Shaping a nanobody against an HPt domain-containing protein

The starting design was a nanobody that sat across a loop and neighbouring helices of an HPt domain-containing protein from Actibacterium atlanticum. All structures were generated by computer, and the effects on binding were predicted from them, not measured.

Target sequence: MLWLEDEPLHLDPERMAGFYVDLGEAQAQVAMARSMSALRRKLGRAAMHNANENWNSLARTARSIATIADPLGLSSLSAVARDVARTAEAEDHVALAATMARLERVSDRSFKMMSQMQHF

Starting nanobody: QVQLQESGGGLVQAGGSLRLSCAASEHTGRILVMGWFRQAPGKEREFVAAIFTGFGSTYYADSVKGRFTISRDNAKRTQYLQMSSLKPEDTAVYYCAAIVRFRSRRWRESFTYWGQGTQVTVSS

Predicted starting complex, target first:
């Protein structure tokens, strides 16, 4: 199975709640929008580095994705991004292809969740 | 506004099963978390289970793990609590609840919309 659309996704609800409470709703919405924009850019860079076989740049970009995801409570996104970094550094091309595919699926579901949290 | 309506409560023998339902009146996109709480006479209301609508992630109180399952029907905007292996100590009024915004670092304290409750009675 190359796609895991039914794969359970995990989040850290305490971190997610903390993000909104610490900043207040208005500032949390702004920060969430900035985080979504940064994640979109880094996912694009990760795809580019993968296509160009720039494994060290891919690993660095993937770790940056995890760093953005962690404080938002997006635990599955953070975990899969770290897996991309690990498989890229190992130059394990089969595992890397699988973890890149997972990164895309988990990212898509994470953006849907983040969009639902951005209200009016 | 979110309006929540529970159903499915009743009287059941110990060891039996019961399925609670909770229908939400608004768009599912405005509700981040659906949950169930319960309150026995003379006790404080306690958390039972929750489901995050976007991810489907589920959380359970230790006292119900392995016996209760929370689920969601995306098409019907309805949440279910399947209760199995019921015990007399599960007797309580069960409340459906929802989070639309986090208001506390302890996320379970952000439930601000509540149903009117449905009675579950488990006989010995």
């Amino acid at each position: 199975m190359l796609w895991l659309e039914d794969e359970p996704l995990h989040l850290d609800p305490e971190r997610m709640a903390g993000f909104y409470v610490d900043l207040g709703e208005a500032q949390a919405q702004v920060a969430m929008a900035r985080s979504m924009s940064a994640l979109r850019r880094k996912l694009g860079r990760a795809a580019m580095h993968n296509a160009n076989e720039n494994w060290n740049s891919l690993a660095r970009t993937a770790r940056s994705i995890a760093t953005i995801a962690d404080p938002l409570g997006l635990s599955s996104l953070s975990a899969v991004a770290r897996d991309v970094a690990r498989t890229a550094e190992a130059e394990d091309h089969v595992a890397l292809a699988a973890t890149m595919a997972r990164l895309e699926r988990v990212s898509d579901r994470s953006f849907k969740m983040m969009s639902q949290m951005q209200h009016f | 506004q979110v309006q929540l309506q529970e159903s499915g409560g009743g009287l059941v023998q110990a060891g039996g099963s019961l399925r609670l339902s909770c229908a939400a009146s608004e768009h599912t996109g405005r509700i981040l978390v659906m949950g169930w709480f319960r309150q026995a006479p003379g006790k404080e209301r306690e958390f039972v289970a929750a489901i995050f609508t976007g991810f489907g992630s589920t959380y359970y109180a230790d006292s119900v793990k392995g016996r209760f399952t929370i689920s969601r029907d995306n098409a019907k905007r309805t949440q279910y609590l399947q209760m199995s292996s019921l015990k007399p100590e599960d007797t309580a009024v069960y409340y459906c609840a929802a989070i639309v915004r986090f208001r506390s670092r302890r996320w379970r304290e952000s439930f601000t919309y509540w149903g009117q409750g449905t009675q579950v009675t488990v006989s010995s």

Residues are numbered sequentially along each chain, not by an antibody scheme. The binder's CDR2 lay along the target loop, with Ser57 and Tyr59 hydrogen bonding to the backbone of Leu9 and Leu11, respectively, and Phe52 and Phe55 covering a patch around target Leu11 and Met113. In CDR3, Phe102 and Trp107 rested on the helical stretch from target Pro13 to Tyr20, while Arg101 and Arg105 formed salt bridges with target Glu25 and Asp22. Leu32 of CDR1 met target Met117. Each variant was compared with the parent sequence, meaning the best design up to that point.

The first variant, G56N in CDR2, left the modelled interaction about as strong as before. Gly56 had no stable contact, and the asparagine only grazed target Pro8 and Arg109. Elsewhere, binder Arg101 lost its salt bridge to Glu25. The substitution was not kept.

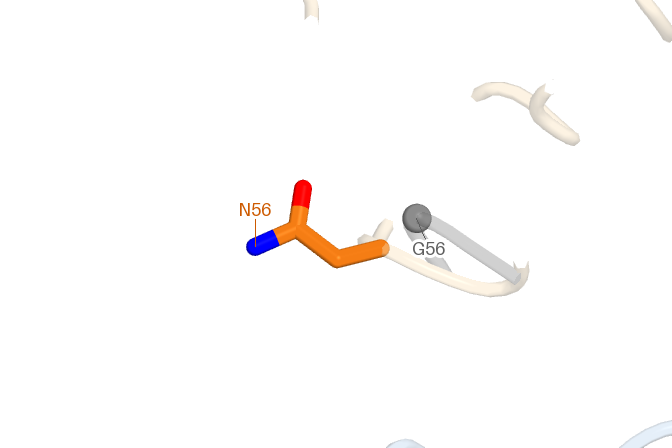
G56N in close-up, with the old side chain gray and the new one orange; target residues, blue in close-ups, are too distant to appear here. Dashes in these pictures mark polar contacts in a single prediction; the text counts only contacts that most of the models share.

Combining G54K and S57E in CDR2 with F102M and R103N in CDR3 made the modelled interaction much weaker. No reliable pose emerged. In the parent sequence, Phe102 had lain against target Met16, Ala17, Tyr20 and Met117, and Ser57 had bonded to the target loop, whereas Gly54 and Arg103 made only glancing contact. Losing the aromatic ring may have mattered, but no single substitution could be blamed.

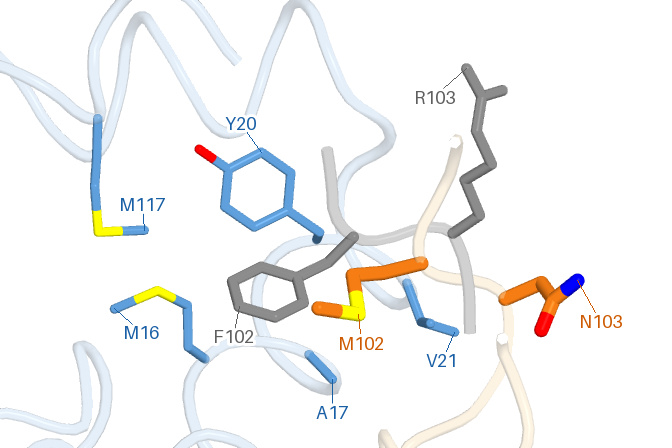
F102M and R103N, with target Met16, Ala17, Tyr20, Val21 and Met117.

With S57D in CDR2, the modelled interaction got stronger. The serine had hydrogen bonded to the backbone of target Leu9. The aspartate packed against Leu9 and His10, bonded to the backbone of His10 and Leu11, and also bonded to the His10 side chain. A short carboxylate can accept hydrogen bonds from several directions, which probably suited this loop. Nearby, the backbone of binder Phe55 gained a hydrogen bond to target Arg109, while Phe52 lost contact with Met113. This variant became the parent sequence.

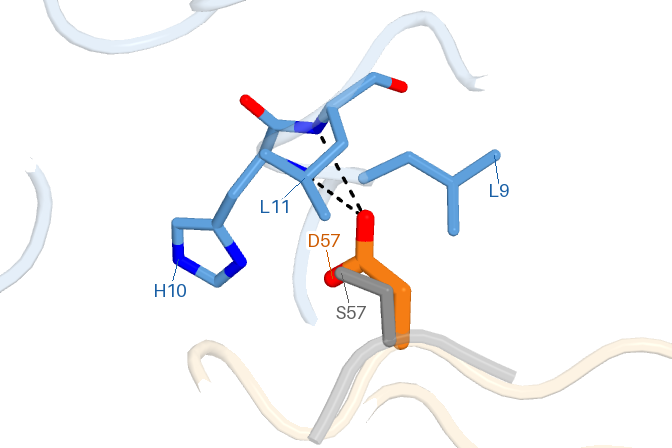
S57D beside target Leu9, His10 and Leu11.

G56N, now made alongside Asp57, weakened the modelled interaction. Neither glycine nor asparagine held a lasting contact with the target, so the contacts did not explain the result.

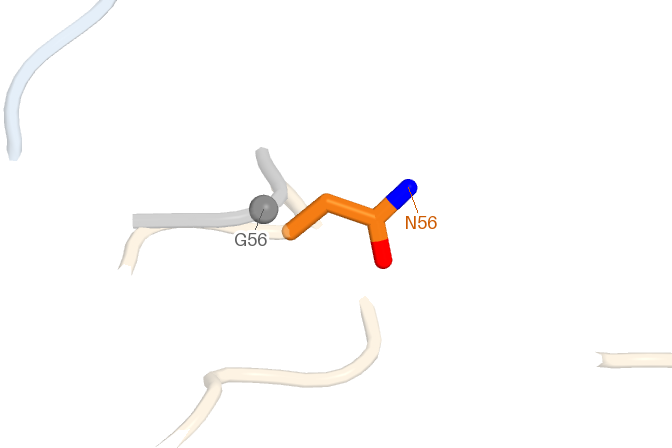
G56N, with no target residue near enough to be drawn.

The CDR3 substitution R105G gave a far weaker modelled interaction. Arginine had rested on target Gly18 and paired with Asp22, whereas glycine merely brushed Glu14, Ala17 and Gly18. The pose also shifted, moving binder Phe55 from target Arg109 and Ser110 onto Met16 and Met114. The cost could have come from the missing side chain or from the flexibility that glycine adds to a loop.

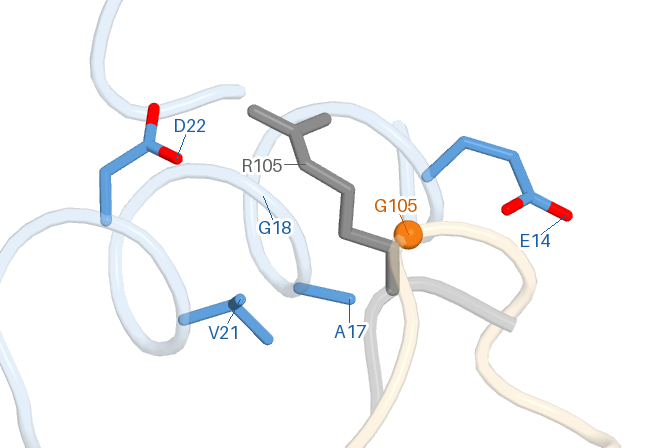
R105G facing target Glu14, Ala17, Gly18, Val21 and Asp22.

After W107L, also in CDR3, the modelled interaction got much weaker. Tryptophan had covered target Pro13 and Glu14, and the leucine variant could not be placed with confidence. Aromatic rings often stack well on proline, and a smaller, branched side chain probably could not replace that broad face.

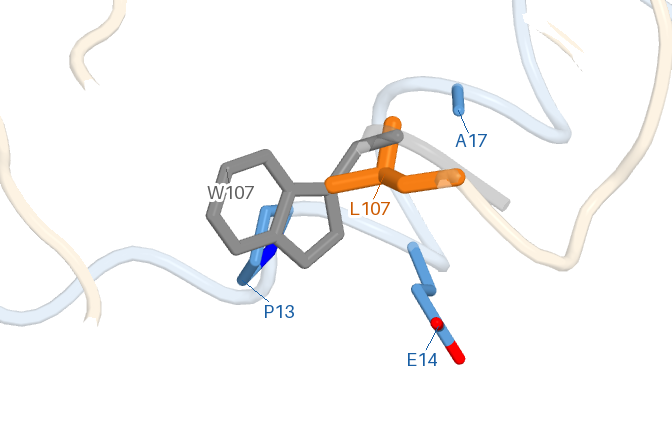
W107L with target Pro13, Glu14 and Ala17.

A variant joining R30N and L32I in CDR1 to F55A and G56N in CDR2 strengthened the modelled interaction. Asn30 kept the arginine's packing against target His119 and added a hydrogen bond to it, while Ile32 met Met117 as leucine had. Phe55 had reached target His10, Leu11, Arg109, Ser110 and Met113, but the small Ala55 lay only against Leu9 and Leu11. Asn56 found no steady partner, and binder Phe102 lost contact with Met117. The gain could not be assigned to any one substitution, although it showed that a large ring at position 55 was dispensable in this combination. All four were carried forward.

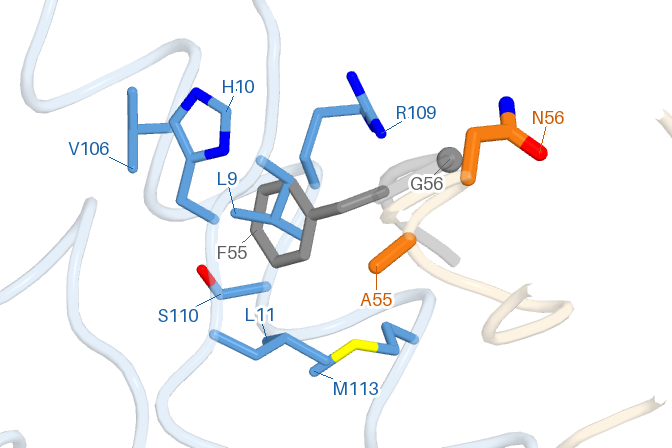
F55A and G56N, with target residues including Leu9, Leu11, Arg109 and Met113.

Pairing I32L in CDR1 with F52L in CDR2 weakened the modelled interaction sharply. Position 32 stayed on target Met117 with either side chain. Phe52, however, had touched both Leu11 and Pro13 of the target, and leucine reached only Leu11. The lost contact between ring and proline was the likelier cause, though F52L was not tested alone.

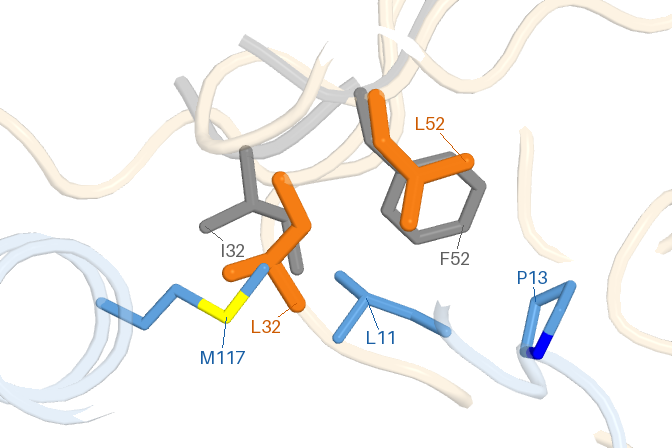
F52L and I32L, with target Leu11, Pro13 and Met117.

When T53V and G54F were made together in CDR2, the modelled interaction grew stronger. Position 53 had no consistent target contact before or after. Gly54 had only skirted target Arg109, Met113 and Gln116, but phenylalanine settled against Met113, Gln116 and Met117. Flexible methionine side chains fit well around aromatic rings, so covering this helical surface plausibly supplied the gain, although an indirect effect of Val53 remained possible. Both substitutions entered the parent sequence.

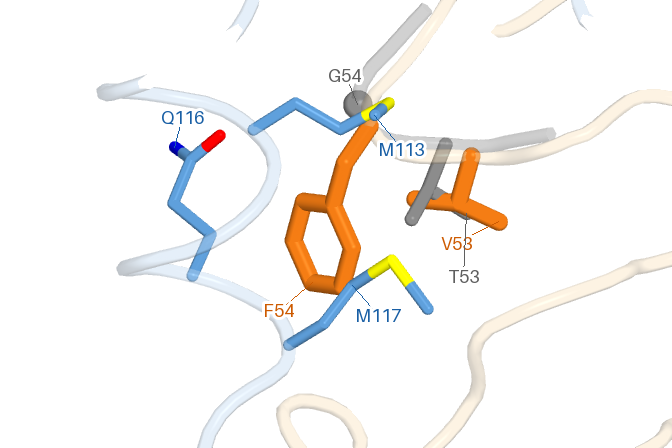
G54F and T53V, with target Met113, Gln116 and Met117.

D57H in CDR2 left the modelled interaction far weaker. Aspartate had packed against target Leu9 and hydrogen bonded to His10 and the Leu11 backbone. Histidine simply leaned on His10, without those bonds. Together with the earlier comparison to serine, this suggested that the loop favored a compact carboxylate over polar groups in general.

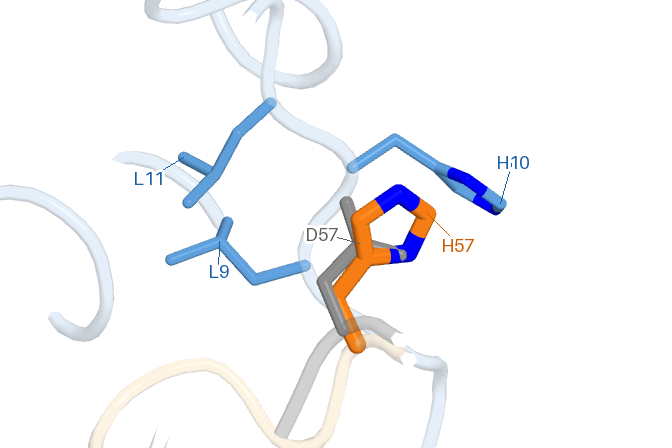
D57H beside target Leu9, His10 and Leu11.

The CDR2 pair F52W and F54I produced a much weaker modelled interaction. Trp52 retained target Leu11 and Pro13 and added Met16 and Met113. Ile54 kept Met113 and Gln116 but exchanged Met117 for Lys112, and binder Asp57 gained packing against His10. Touching more residues was thus no guarantee of improvement. The bulkier tryptophan may have fitted poorly, or the ring at position 54 may have been missed.

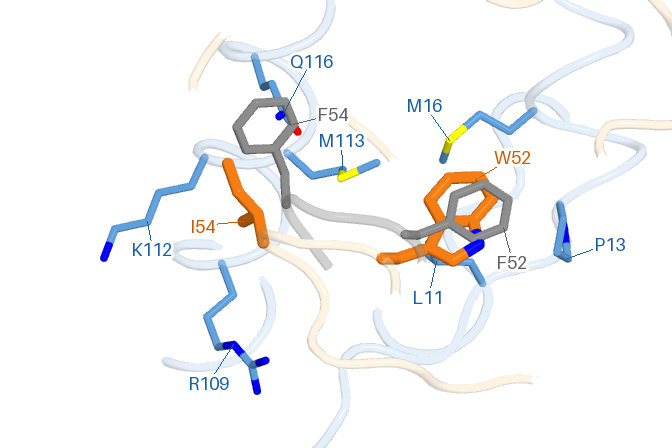
F52W and F54I, with target residues including Leu11, Pro13, Met16, Lys112 and Met113.

With F54H in CDR2 and F102W, S104M and R105T in CDR3, the modelled interaction weakened greatly. No dependable pose was found, so the new contacts were unknown. Ser104 had scarcely reached the target, but Phe54 and Phe102 had each covered a helical patch, and Arg105 had paired with target Asp22. Disturbing these sites together may have removed too much support.

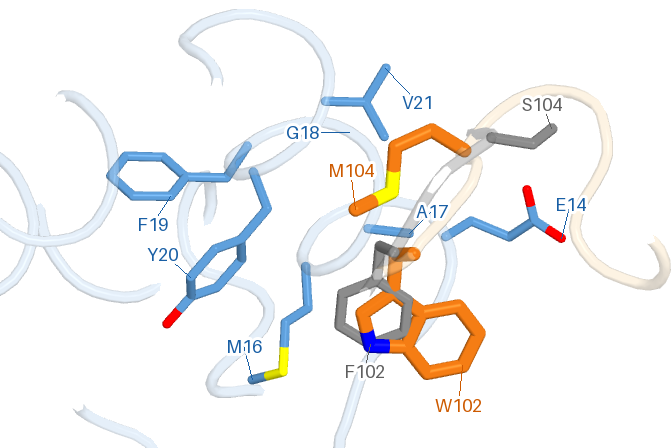
F102W and S104M laid onto the earlier design's pose, with target residues including Met16, Ala17, Tyr20 and Val21.

The single CDR2 substitution A55L made the modelled interaction far weaker. Alanine had nestled against target Leu9 and Leu11, with a hydrogen bond between its backbone and that of Leu9. Leucine kept the packing, extended to Arg109 and Met113, and bonded through its backbone to Arg109 instead of Leu9. This resembled the earlier Phe55 arrangement, suggesting that large side chains could be accommodated here, but at the expense of close backbone pairing with the loop.

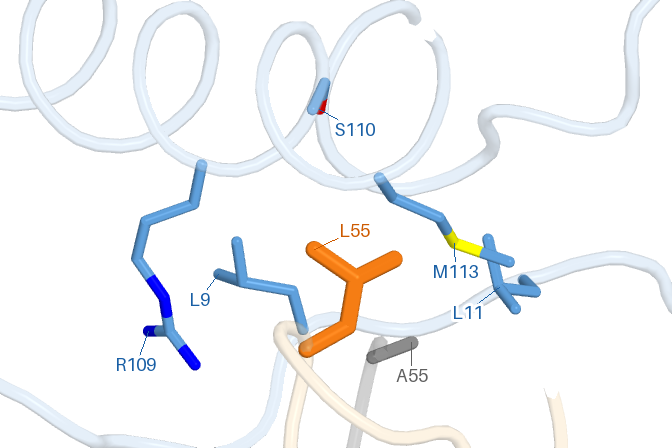
A55L with target Leu9, Leu11, Arg109, Ser110 and Met113.

Reversing a CDR3 charge with R101D led to a weaker modelled interaction. Arg101 was by now only in marginal contact with target Glu25, and aspartate made no stable contact. A hydrogen bond that binder Asn56 had come to form with the backbone of target Asp6 also disappeared. Repulsion from the acidic Glu25 was one possible explanation.

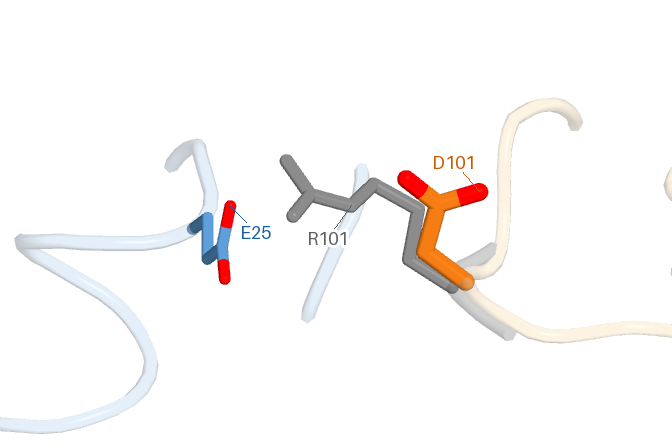
R101D and target Glu25.

A variant carrying I32L in CDR1 with F54I, N56G and D57S in CDR2 had a weaker modelled interaction. Position 32 moved from target Met117 to Gln116 and Phe120, and position 54 traded Met117 for Lys112. Gly56 lacked the bond to Asp6, and Ser57 bonded to the Leu9 backbone in place of His10 and Leu11. Elsewhere, binder Ile31 gained a backbone hydrogen bond to Gln116 and Phe52 regained Met113, while Phe102 lost Tyr20. The decline was consistent with the value of Asp57 and perhaps Phe54, without isolating either.

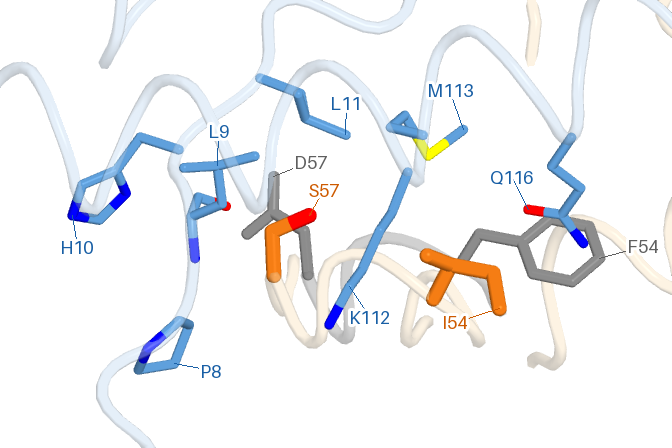
F54I and D57S, with target residues including Leu9, His10, Leu11, Lys112, Met113 and Gln116.

R105N in CDR3 left the modelled interaction essentially unchanged. Asparagine gave up the packing on target Gly18 and the salt bridge to Asp22, and only skimmed that helix. The salt bridge therefore appeared dispensable, at least in this parent sequence, and the earlier cost of glycine may have reflected loop flexibility more than lost charge. Arg105 was retained.

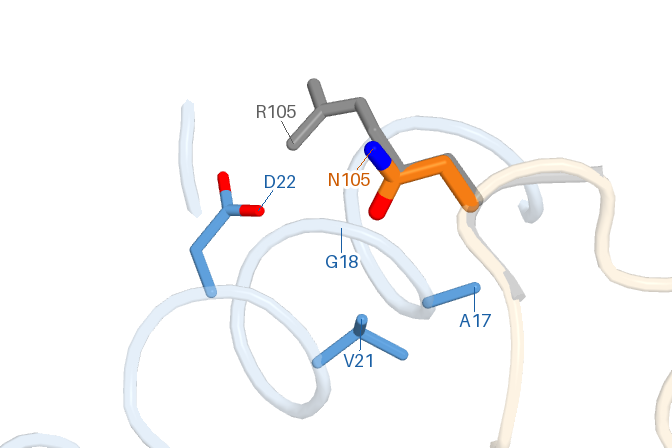
R105N facing target Ala17, Gly18, Val21 and Asp22.

The best design overall was the one completed by T53V and G54F, which also carried R30N, L32I, F55A, G56N and S57D. Its modelled interaction was much stronger than that of the starting design, and its interface was predicted with confidence.

Final nanobody: QVQLQESGGGLVQAGGSLRLSCAASEHTGNIIVMGWFRQAPGKEREFVAAIFVFANDTYYADSVKGRFTISRDNAKRTQYLQMSSLKPEDTAVYYCAAIVRFRSRRWRESFTYWGQGTQVTVSS

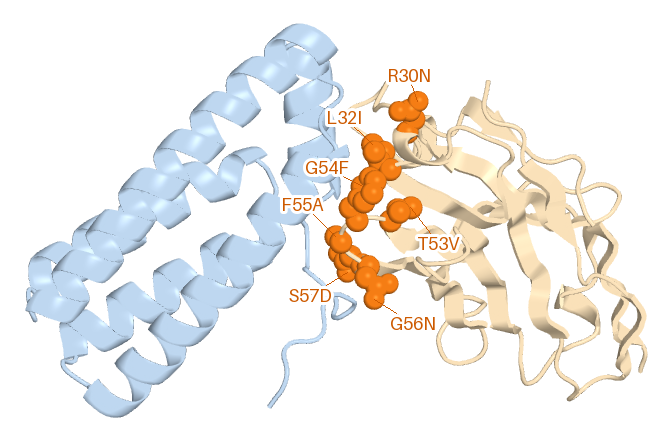
The whole final complex, with the target pale blue, the binder pale orange and side chains that differ from the start as orange spheres.

The predictions favored a binder that followed the target loop closely and laid aromatic rings on the adjoining helices. Along the loop, that meant a small Ala55 pairing with the Leu9 backbone, an Asp57 carboxylate bonding to His10 and Leu11, and the unvaried Tyr59 also bonding to Leu11. On the helices, binder Phe52 and Trp107 met Pro13, Phe54 covered Met113, Gln116 and Met117, and Phe102 covered Met16, Ala17 and Tyr20, although only Trp107 among these rings was tested alone. Binder Asn30, Ile32 and Asn56 added contacts whose separate benefit was unproven, and position 105 accepted arginine or asparagine. The predictions argued against leucine at binder positions 55 and 107, histidine at 57, aspartate at 101 and glycine at 105, and, less directly, against replacing the phenylalanines at 52, 54 and 102.